# Designing a minibinder for 7,8-dihydroneopterin aldolase

The target is a bacterial 7,8-dihydroneopterin aldolase.

Target sequence: MARHPDDPEDDLFGDEELDPDEDAEDLEPVVTVEISGLSVFTHHGVEEAERQVGQRLVFDVSFAVGASDATVTDRVEDTVDYADAAQQVLLVAQERSYRTLERLCSVVADRMIEHYGAEAVTVRAAKPEPPMPVSVDEVAVEVHRERA

Starting binder: SHMKFVKIFLNAETKDDFQALYDEMMKTFDDLEERLKKVEGGEEAKILKEQLKDLKKEFVALVKQVKEKGVSEKLHDAARRAVLTLVWFIRQL

Modelled complex:
């Protein structure tokens, strides 16, 4: 872990020992990656006709990674590649069909755990134009998963 | 079979395609209305009958707009929703 730089307002130099007794686990930052409003055309549903016709879904994905070296190193290679994460969501949503949004969200969450070592993941999938006889602004399912 | 309108929608690009979609979906609306007459009554059956009538009216108005103004992405998306909602009705009955 990097040491804190000196504060110019403290003219008492030489007394920069600030962390003698703390548990290292108390100092580890948790980074949450959020991908919001990811719009994907998909082919999910219970009915075959629903899968053939397809419809747009909007994903919001939030996943927590443990200690992130980037908070200390300021190096891009120590971060989660956000473009890659969005691509993985797209691939899960399009590589095969699922019957339920709950299952689709769970598979997306599993991918975040498997690919990025996420400790916790929340996945929301929304139908912004839900095909139902009542008029609503959207229908959404949200799943929360934690690494076992 | 009774979801021929789905295949027509998947290939629908022109005004003539939307006329073909209209003709097939109207047959399906008529069939579902007849099935709903045979369902033993109650508030759920009454609500479904009203909802089906509303979808039919919405769809007729949609196709009229296509015939007058041509096919647009917005009108095609509206048709997608109507098609999928009709699929939902078929599953209920």
């Amino acid at each position: 872990m990097a040491r804190h730089p000196d504060d110019p307002e403290d003219d008492l130099f030489g007394d920069e020992e600030l962390d003698p007794d703390e548990d290292a686990e108390d100092l580890e930052p948790v980074v949450t990656v959020e991908i919001s409003g990811l719009s994907v055309f998909t082919h999910h549903g219970v009915e075959e006709a629903e899968r053939q016709v397809g419809q747009r879904l909007v994903f919001d994905v939030s996943f927590a990674v443990g200690a992130s070296d980037a908070t200390v190193t300021d190096r891009v290679e120590d971060t989660v590649d956000y473009a890659d994460a969005a691509q993985q969501v797209l691939l899960v949503a399009q590589e095969r069909s699922y019957r339920t949004l709950e299952r689709l969200c769970s598979v997306v969450a599993d991918r975040m755990i498997e690919h990025y070592g996420a400790e916790a993941v929340t996945v929301r999938a929304a139908k912004p134009e839900p095909p139902m006889p009542v008029s609503v602004d959207e229908v959404a399912v949200e799943v929360h998963r934690e690494r076992a | 079979s009774h979801m021929k309108f789905v295949k027509i929608f998947l290939n629908a690009e022109t005004k003539d395609d939307f006329q073909a979609l209209y003709d097939e979906m109207m047959k399906t609306f008529d069939d579902l209305e007849e099935r709903l007459k045979k369902v033993e009554g109650g508030e759920e059956a009454k609500i479904l009958k009203e909802q089906l009538k509303d979808l039919k009216k919405e769809f007729v108005a949609l196709v009229k707009q296509v015939k007058e103004k041509g096919v647009s992405e917005k009108l095609h998306d509206a048709a997608r929703r109507a098609v999928l909602t009709l699929v939902w009705f078929i599953r209920q009955l």

All structures and outcomes here come from computing and comparing predictions, not from measurement.

## Variant 1

What do R81E, T85I and F89K, all in helix 4, do to the starting binder?

Result: The variant comes out behind in the prediction, so the start remains the baseline. Originally, Arg81 hydrogen-bonds to the target's backbone at Pro130 and Met132, Thr85 bonds to Met132, and Phe89 rests on target Pro133. The variant cannot be placed reliably, so its contacts are unknown.

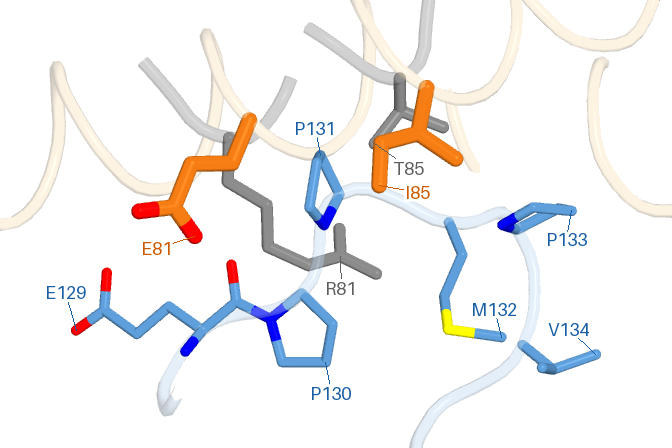
R81E and T85I laid onto the starting pose beside target Glu129 to Val134, with old side chains gray, new ones orange and target residues blue. Throughout, dashed lines are the polar contacts of just the one model drawn; a bond that most other predictions lack is treated as absent in the text.

## Variant 2

How do V87H and W88V fare in helix 4?

Result: The prediction is level, and the baseline stays. Histidine keeps valine's contact with target Ala49, while the small Val88 only grazes target Pro133, which tryptophan covered. Backbone hydrogen bonds from binder Arg80 and Arg81 also disappear, without evident cost.

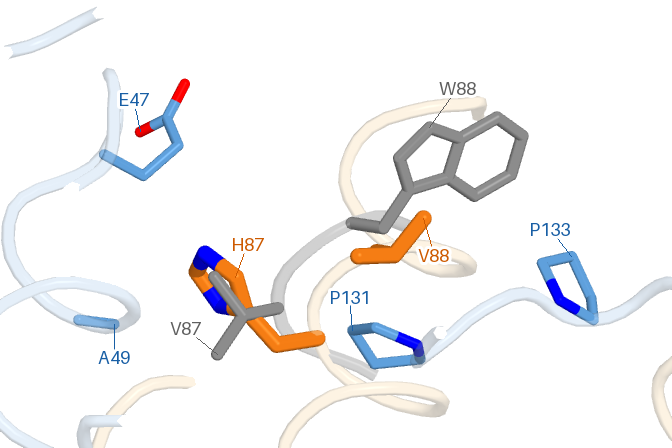
V87H and W88V near target Glu47, Ala49, Pro131 and Pro133.

## Variant 3

What if helix 4 takes R80K, T85W and R91Y?

Result: This set falls behind. In the baseline, Arg80 lies against target Phe41 and Val53 and bonds to the backbone of Val53 and Gly54, while Arg91 meets target Glu47. Tryptophan may crowd the target loop beside Thr85, but there is no dependable model of the complex to check.

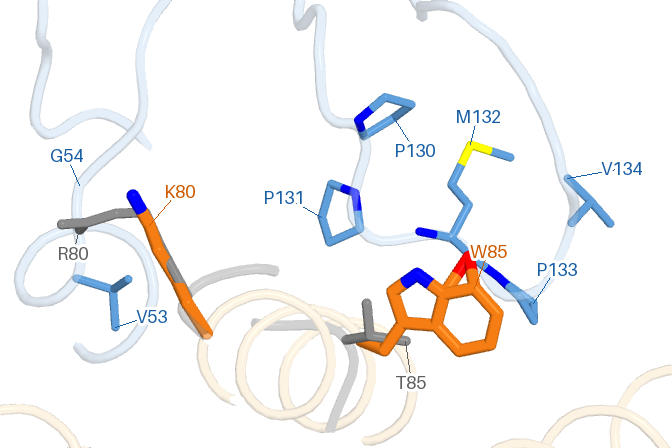
T85W and R80K near target Val53, Gly54 and Pro130 to Val134.

## Variant 4

What happens when three helix 4 arginines change through R80Y, R81V and R91K?

Result: The variant trails the baseline, and its placement is uncertain. Losing the arginines that donate hydrogen bonds to the target's backbone is a plausible cause, though no substitution is tested alone.

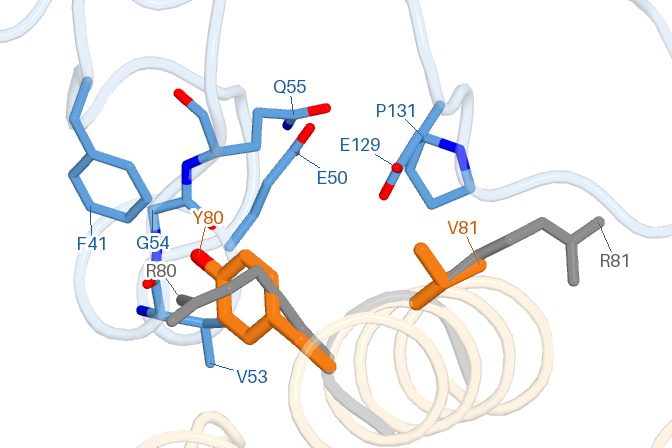
R80Y and R81V laid onto the baseline pose near target Phe41, Val53, Glu129 and Pro131.

## Variant 5

How does the binder respond to M3Q in a loop, L10V in helix 1 and F89M in helix 4?

Result: It roughly ties with the baseline, which is kept. Position 3 has no lasting target contact either way. Val10 retains leucine's contact with target Gln52 and adds Val53, while Met89 lets go of target Pro133.

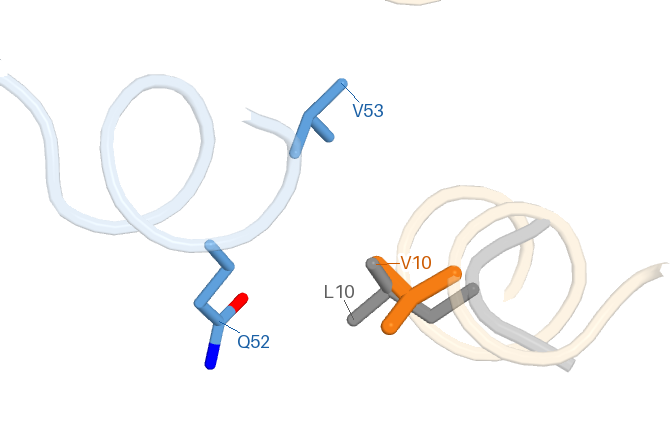
L10V beside target Gln52 and Val53.

## Variant 6

What comes of F9L in helix 1 with A78R and T85V in helix 4?

Result: The variant comes out far ahead in the prediction and becomes the baseline. Leu9 touches target Val53 as phenylalanine did, and Arg78 reaches target Glu129, which alanine did not. Val85 gives up threonine's hydrogen bond but adds target Pro131 to its contacts with Met132 and Pro133, a nonpolar stretch that should suit valine. Binder Glu73 and Asp77 also gain salt bridges to target Arg56. No single substitution can claim the gain.

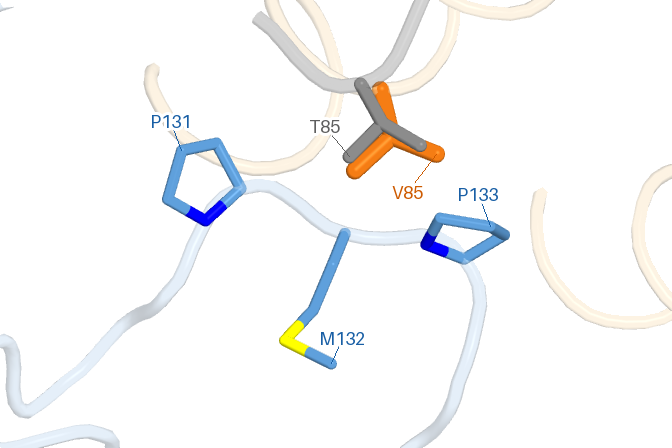
T85V against target Pro131, Met132 and Pro133.

## Variant 7

What does L84V do on its own in helix 4?

Result: It moves ahead and is carried forward. Valine touches the same target residues as leucine: Ala49, Glu50, Val53 and Pro131. The shorter side chain may let the helix settle better, since binder Arg81 now meets target Pro131 and binder Val87 meets target Ala49, although Asp77 loses its salt bridge.

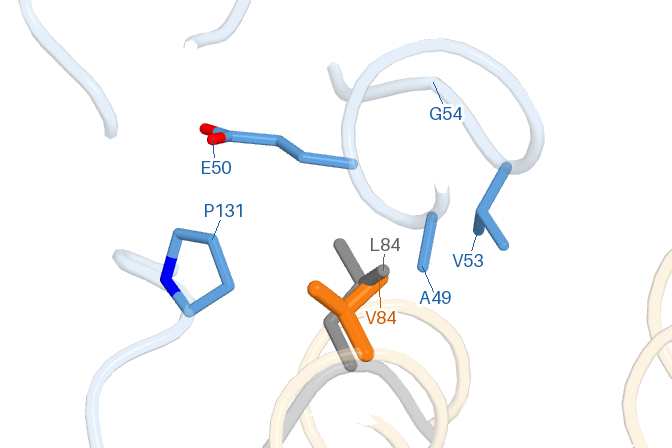
L84V among target Ala49, Glu50, Val53 and Pro131.

## Variant 8

Where do Q51F in helix 3 and E73I in helix 4 leave the design?

Result: It lands behind, and both are dropped. Phe51 extends glutamine's contact with target Pro133 across Met132 to Ser135, but uncharged Ile73 loses the salt bridge to target Arg56, even as binder Asp77 regains one. Binder Val85 and Phe89 leave target Pro133, and Arg81 loses its bond to target Met132, so the new ring may displace its neighbors.

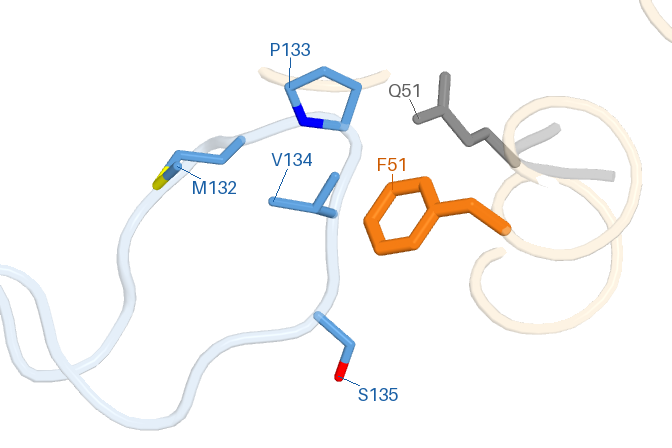
Q51F alongside target Met132 to Ser135.

## Variant 9

What about Q51Y and K57D, both in helix 3?

Result: The prediction hardly moves, and the baseline holds. Tyr51 touches target Val134 as well as Pro133, while binder Arg81 slips off target Pro131. Neither residue at position 57 engages the target steadily.

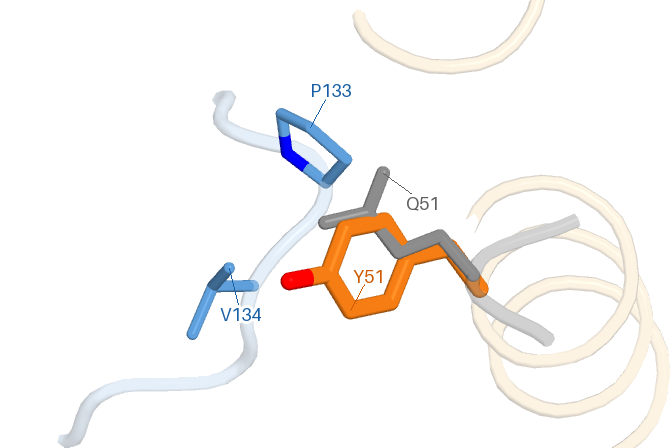
Q51Y beside target Pro133 and Val134.

## Variant 10

How do F59L in helix 3 and I90V in helix 4 compare with the baseline?

Result: They come out about even and are not kept. Both shrink nonpolar side chains at positions with no consistent target contact before or after.

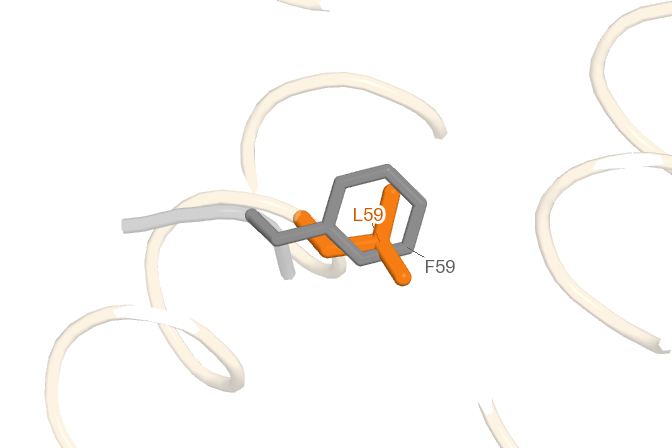
F59L, with no target residue near enough to draw.

## Variant 11

What follows from Q51W in helix 3 with D77R and W88M in helix 4?

Result: The variant drops far behind. Baseline Gln51 and Trp88 both lean on target Pro133, and Asp77 brushes target Arg56 and Glu129. Arg77 might repel that arginine, but without a trustworthy placement the cause stays open.

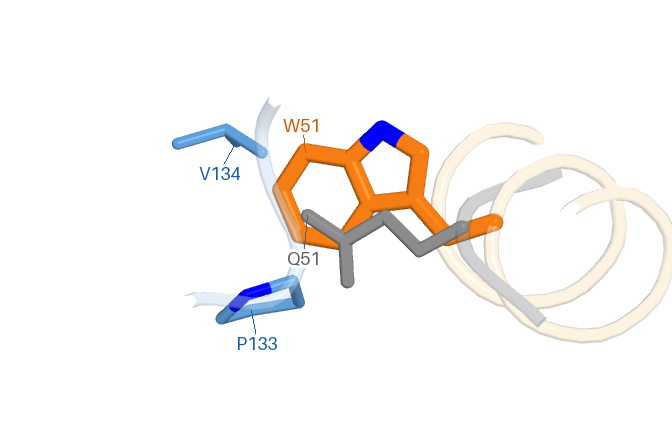
Q51W near target Pro133 and Val134.

## Variant 12

What is the effect of reversing a charge in helix 2 with K27E?

Result: The two designs are about level, so lysine stays. Neither side chain holds a contact with the target, which probably explains the indifference.

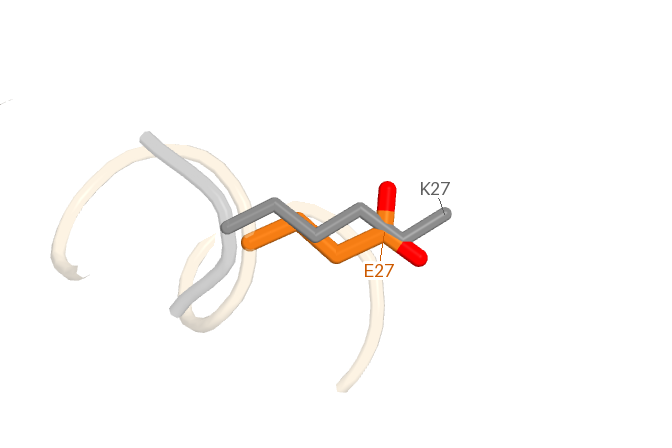
K27E, with no target residue close enough to show.

## Variant 13

How do R78K and R91L play out in helix 4?

Result: The pair comes out ahead, giving a new baseline. Lys78 forms a salt bridge with target Glu129, which arginine only touched. Leu91 gives up arginine's salt bridge to target Glu47 and scarcely reaches it. The new charge pair may outweigh the old, though the substitutions are not separated.

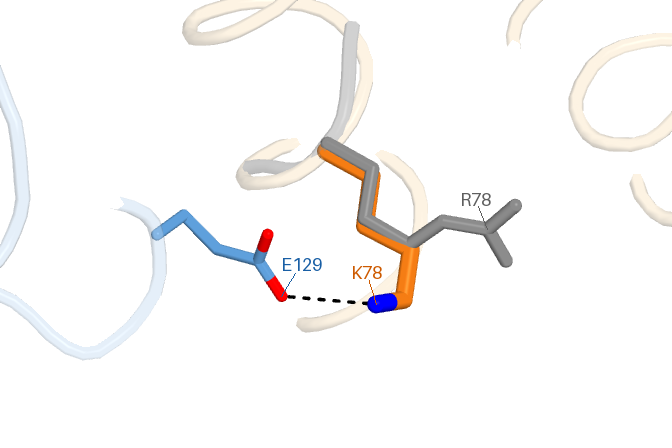
R78K next to target Glu129.

## Variant 14

What does D77Y alone do in helix 4?

Result: It finishes far behind in the prediction. Tyrosine touches target Phe41, Gln55, Arg56 and Glu129 and hydrogen-bonds to the backbone of Arg56. These contacts apparently cannot replace the salt bridge that aspartate makes with that arginine in the baseline.

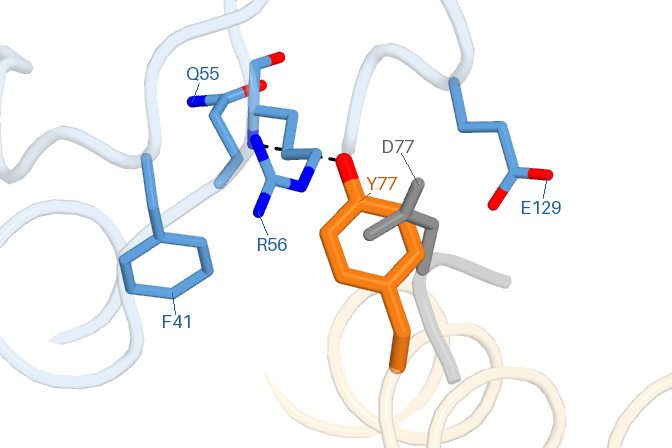
D77Y among target Phe41, Gln55, Arg56 and Glu129.

## Variant 15

What happens with L9F in helix 1 and V84L in helix 4?

Result: Restoring these starting residues puts the variant far behind. Phe9 still meets target Val53, while Leu84 loses target Ala49, and binder Arg80 and Leu91 gain contacts to no avail. Extra bulk may seat the helices less well, as variant 7 suggests for position 84.

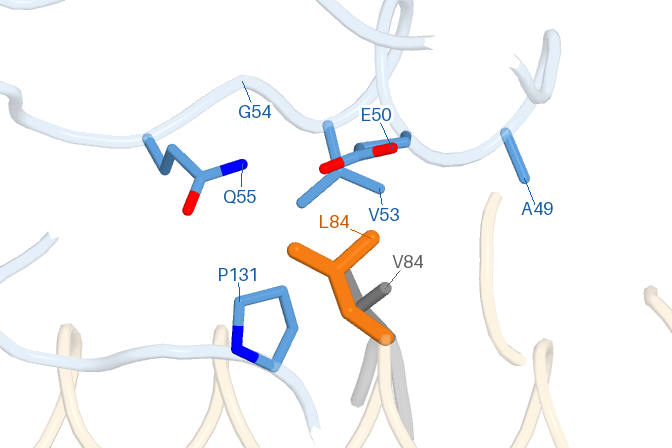
V84L near target Ala49, Glu50, Val53 and Pro131.

## Variant 16

How does V84L fare alongside K78E, also in helix 4?

Result: The variant ends up behind, leaving the baseline in place. Glu78 swaps the salt bridge for a like charge near target Glu129, which probably repels it. Leu84 keeps valine's contacts but may share the cost.

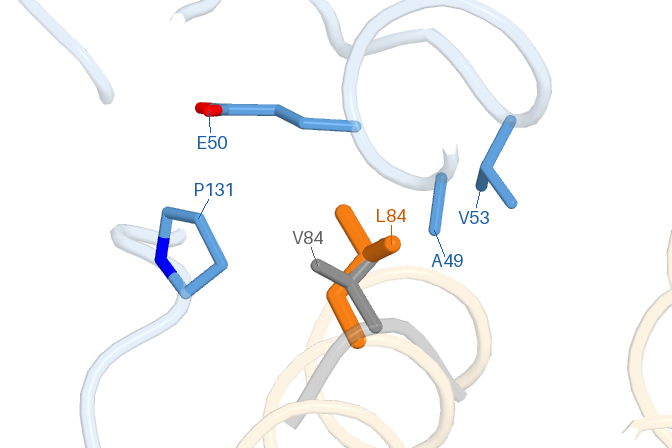
V84L against target Ala49, Glu50, Val53 and Pro131.

## What the target wants

The best design is variant 13, which carries F9L, A78K, L84V, T85V and R91L. It comes out far ahead of the start, with a confidently predicted interface.

Final binder: SHMKFVKILLNAETKDDFQALYDEMMKTFDDLEERLKKVEGGEEAKILKEQLKDLKKEFVALVKQVKEKGVSEKLHDKARRAVVVLVWFILQL

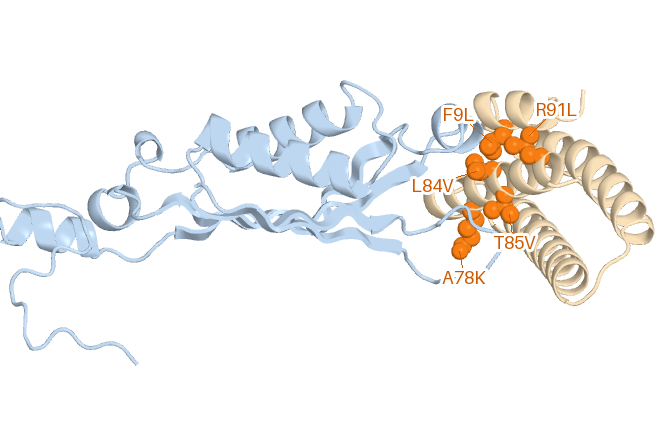
The final complex, with the target pale blue, the binder pale orange and side chains that differ from the start as orange spheres.

The predictions favor an interface carried by helix 4, with compact nonpolar side chains at its center. Valine at 84, facing target Ala49, Val53 and Pro131, has direct support. Val85 on the target's Pro131 to Pro133 loop and Leu9 on target Val53 are favored as part of a group. Binder Gln51, Trp88 and Phe89 surround target Pro133 and tolerate some change.

Around this center, the predictions favor complementary charges: aspartate at 77 for target Arg56 and, probably, lysine at 78 for target Glu129. They also favor keeping Arg80 against target Phe41 and Val53, and Arg81 bonded to the target loop's backbone, since every combination replacing either falls behind. They argue against leucine at 84, tyrosine at 77 and, less directly, like charges facing target Arg56 or Glu129. More contacts alone do not mean stronger predicted binding.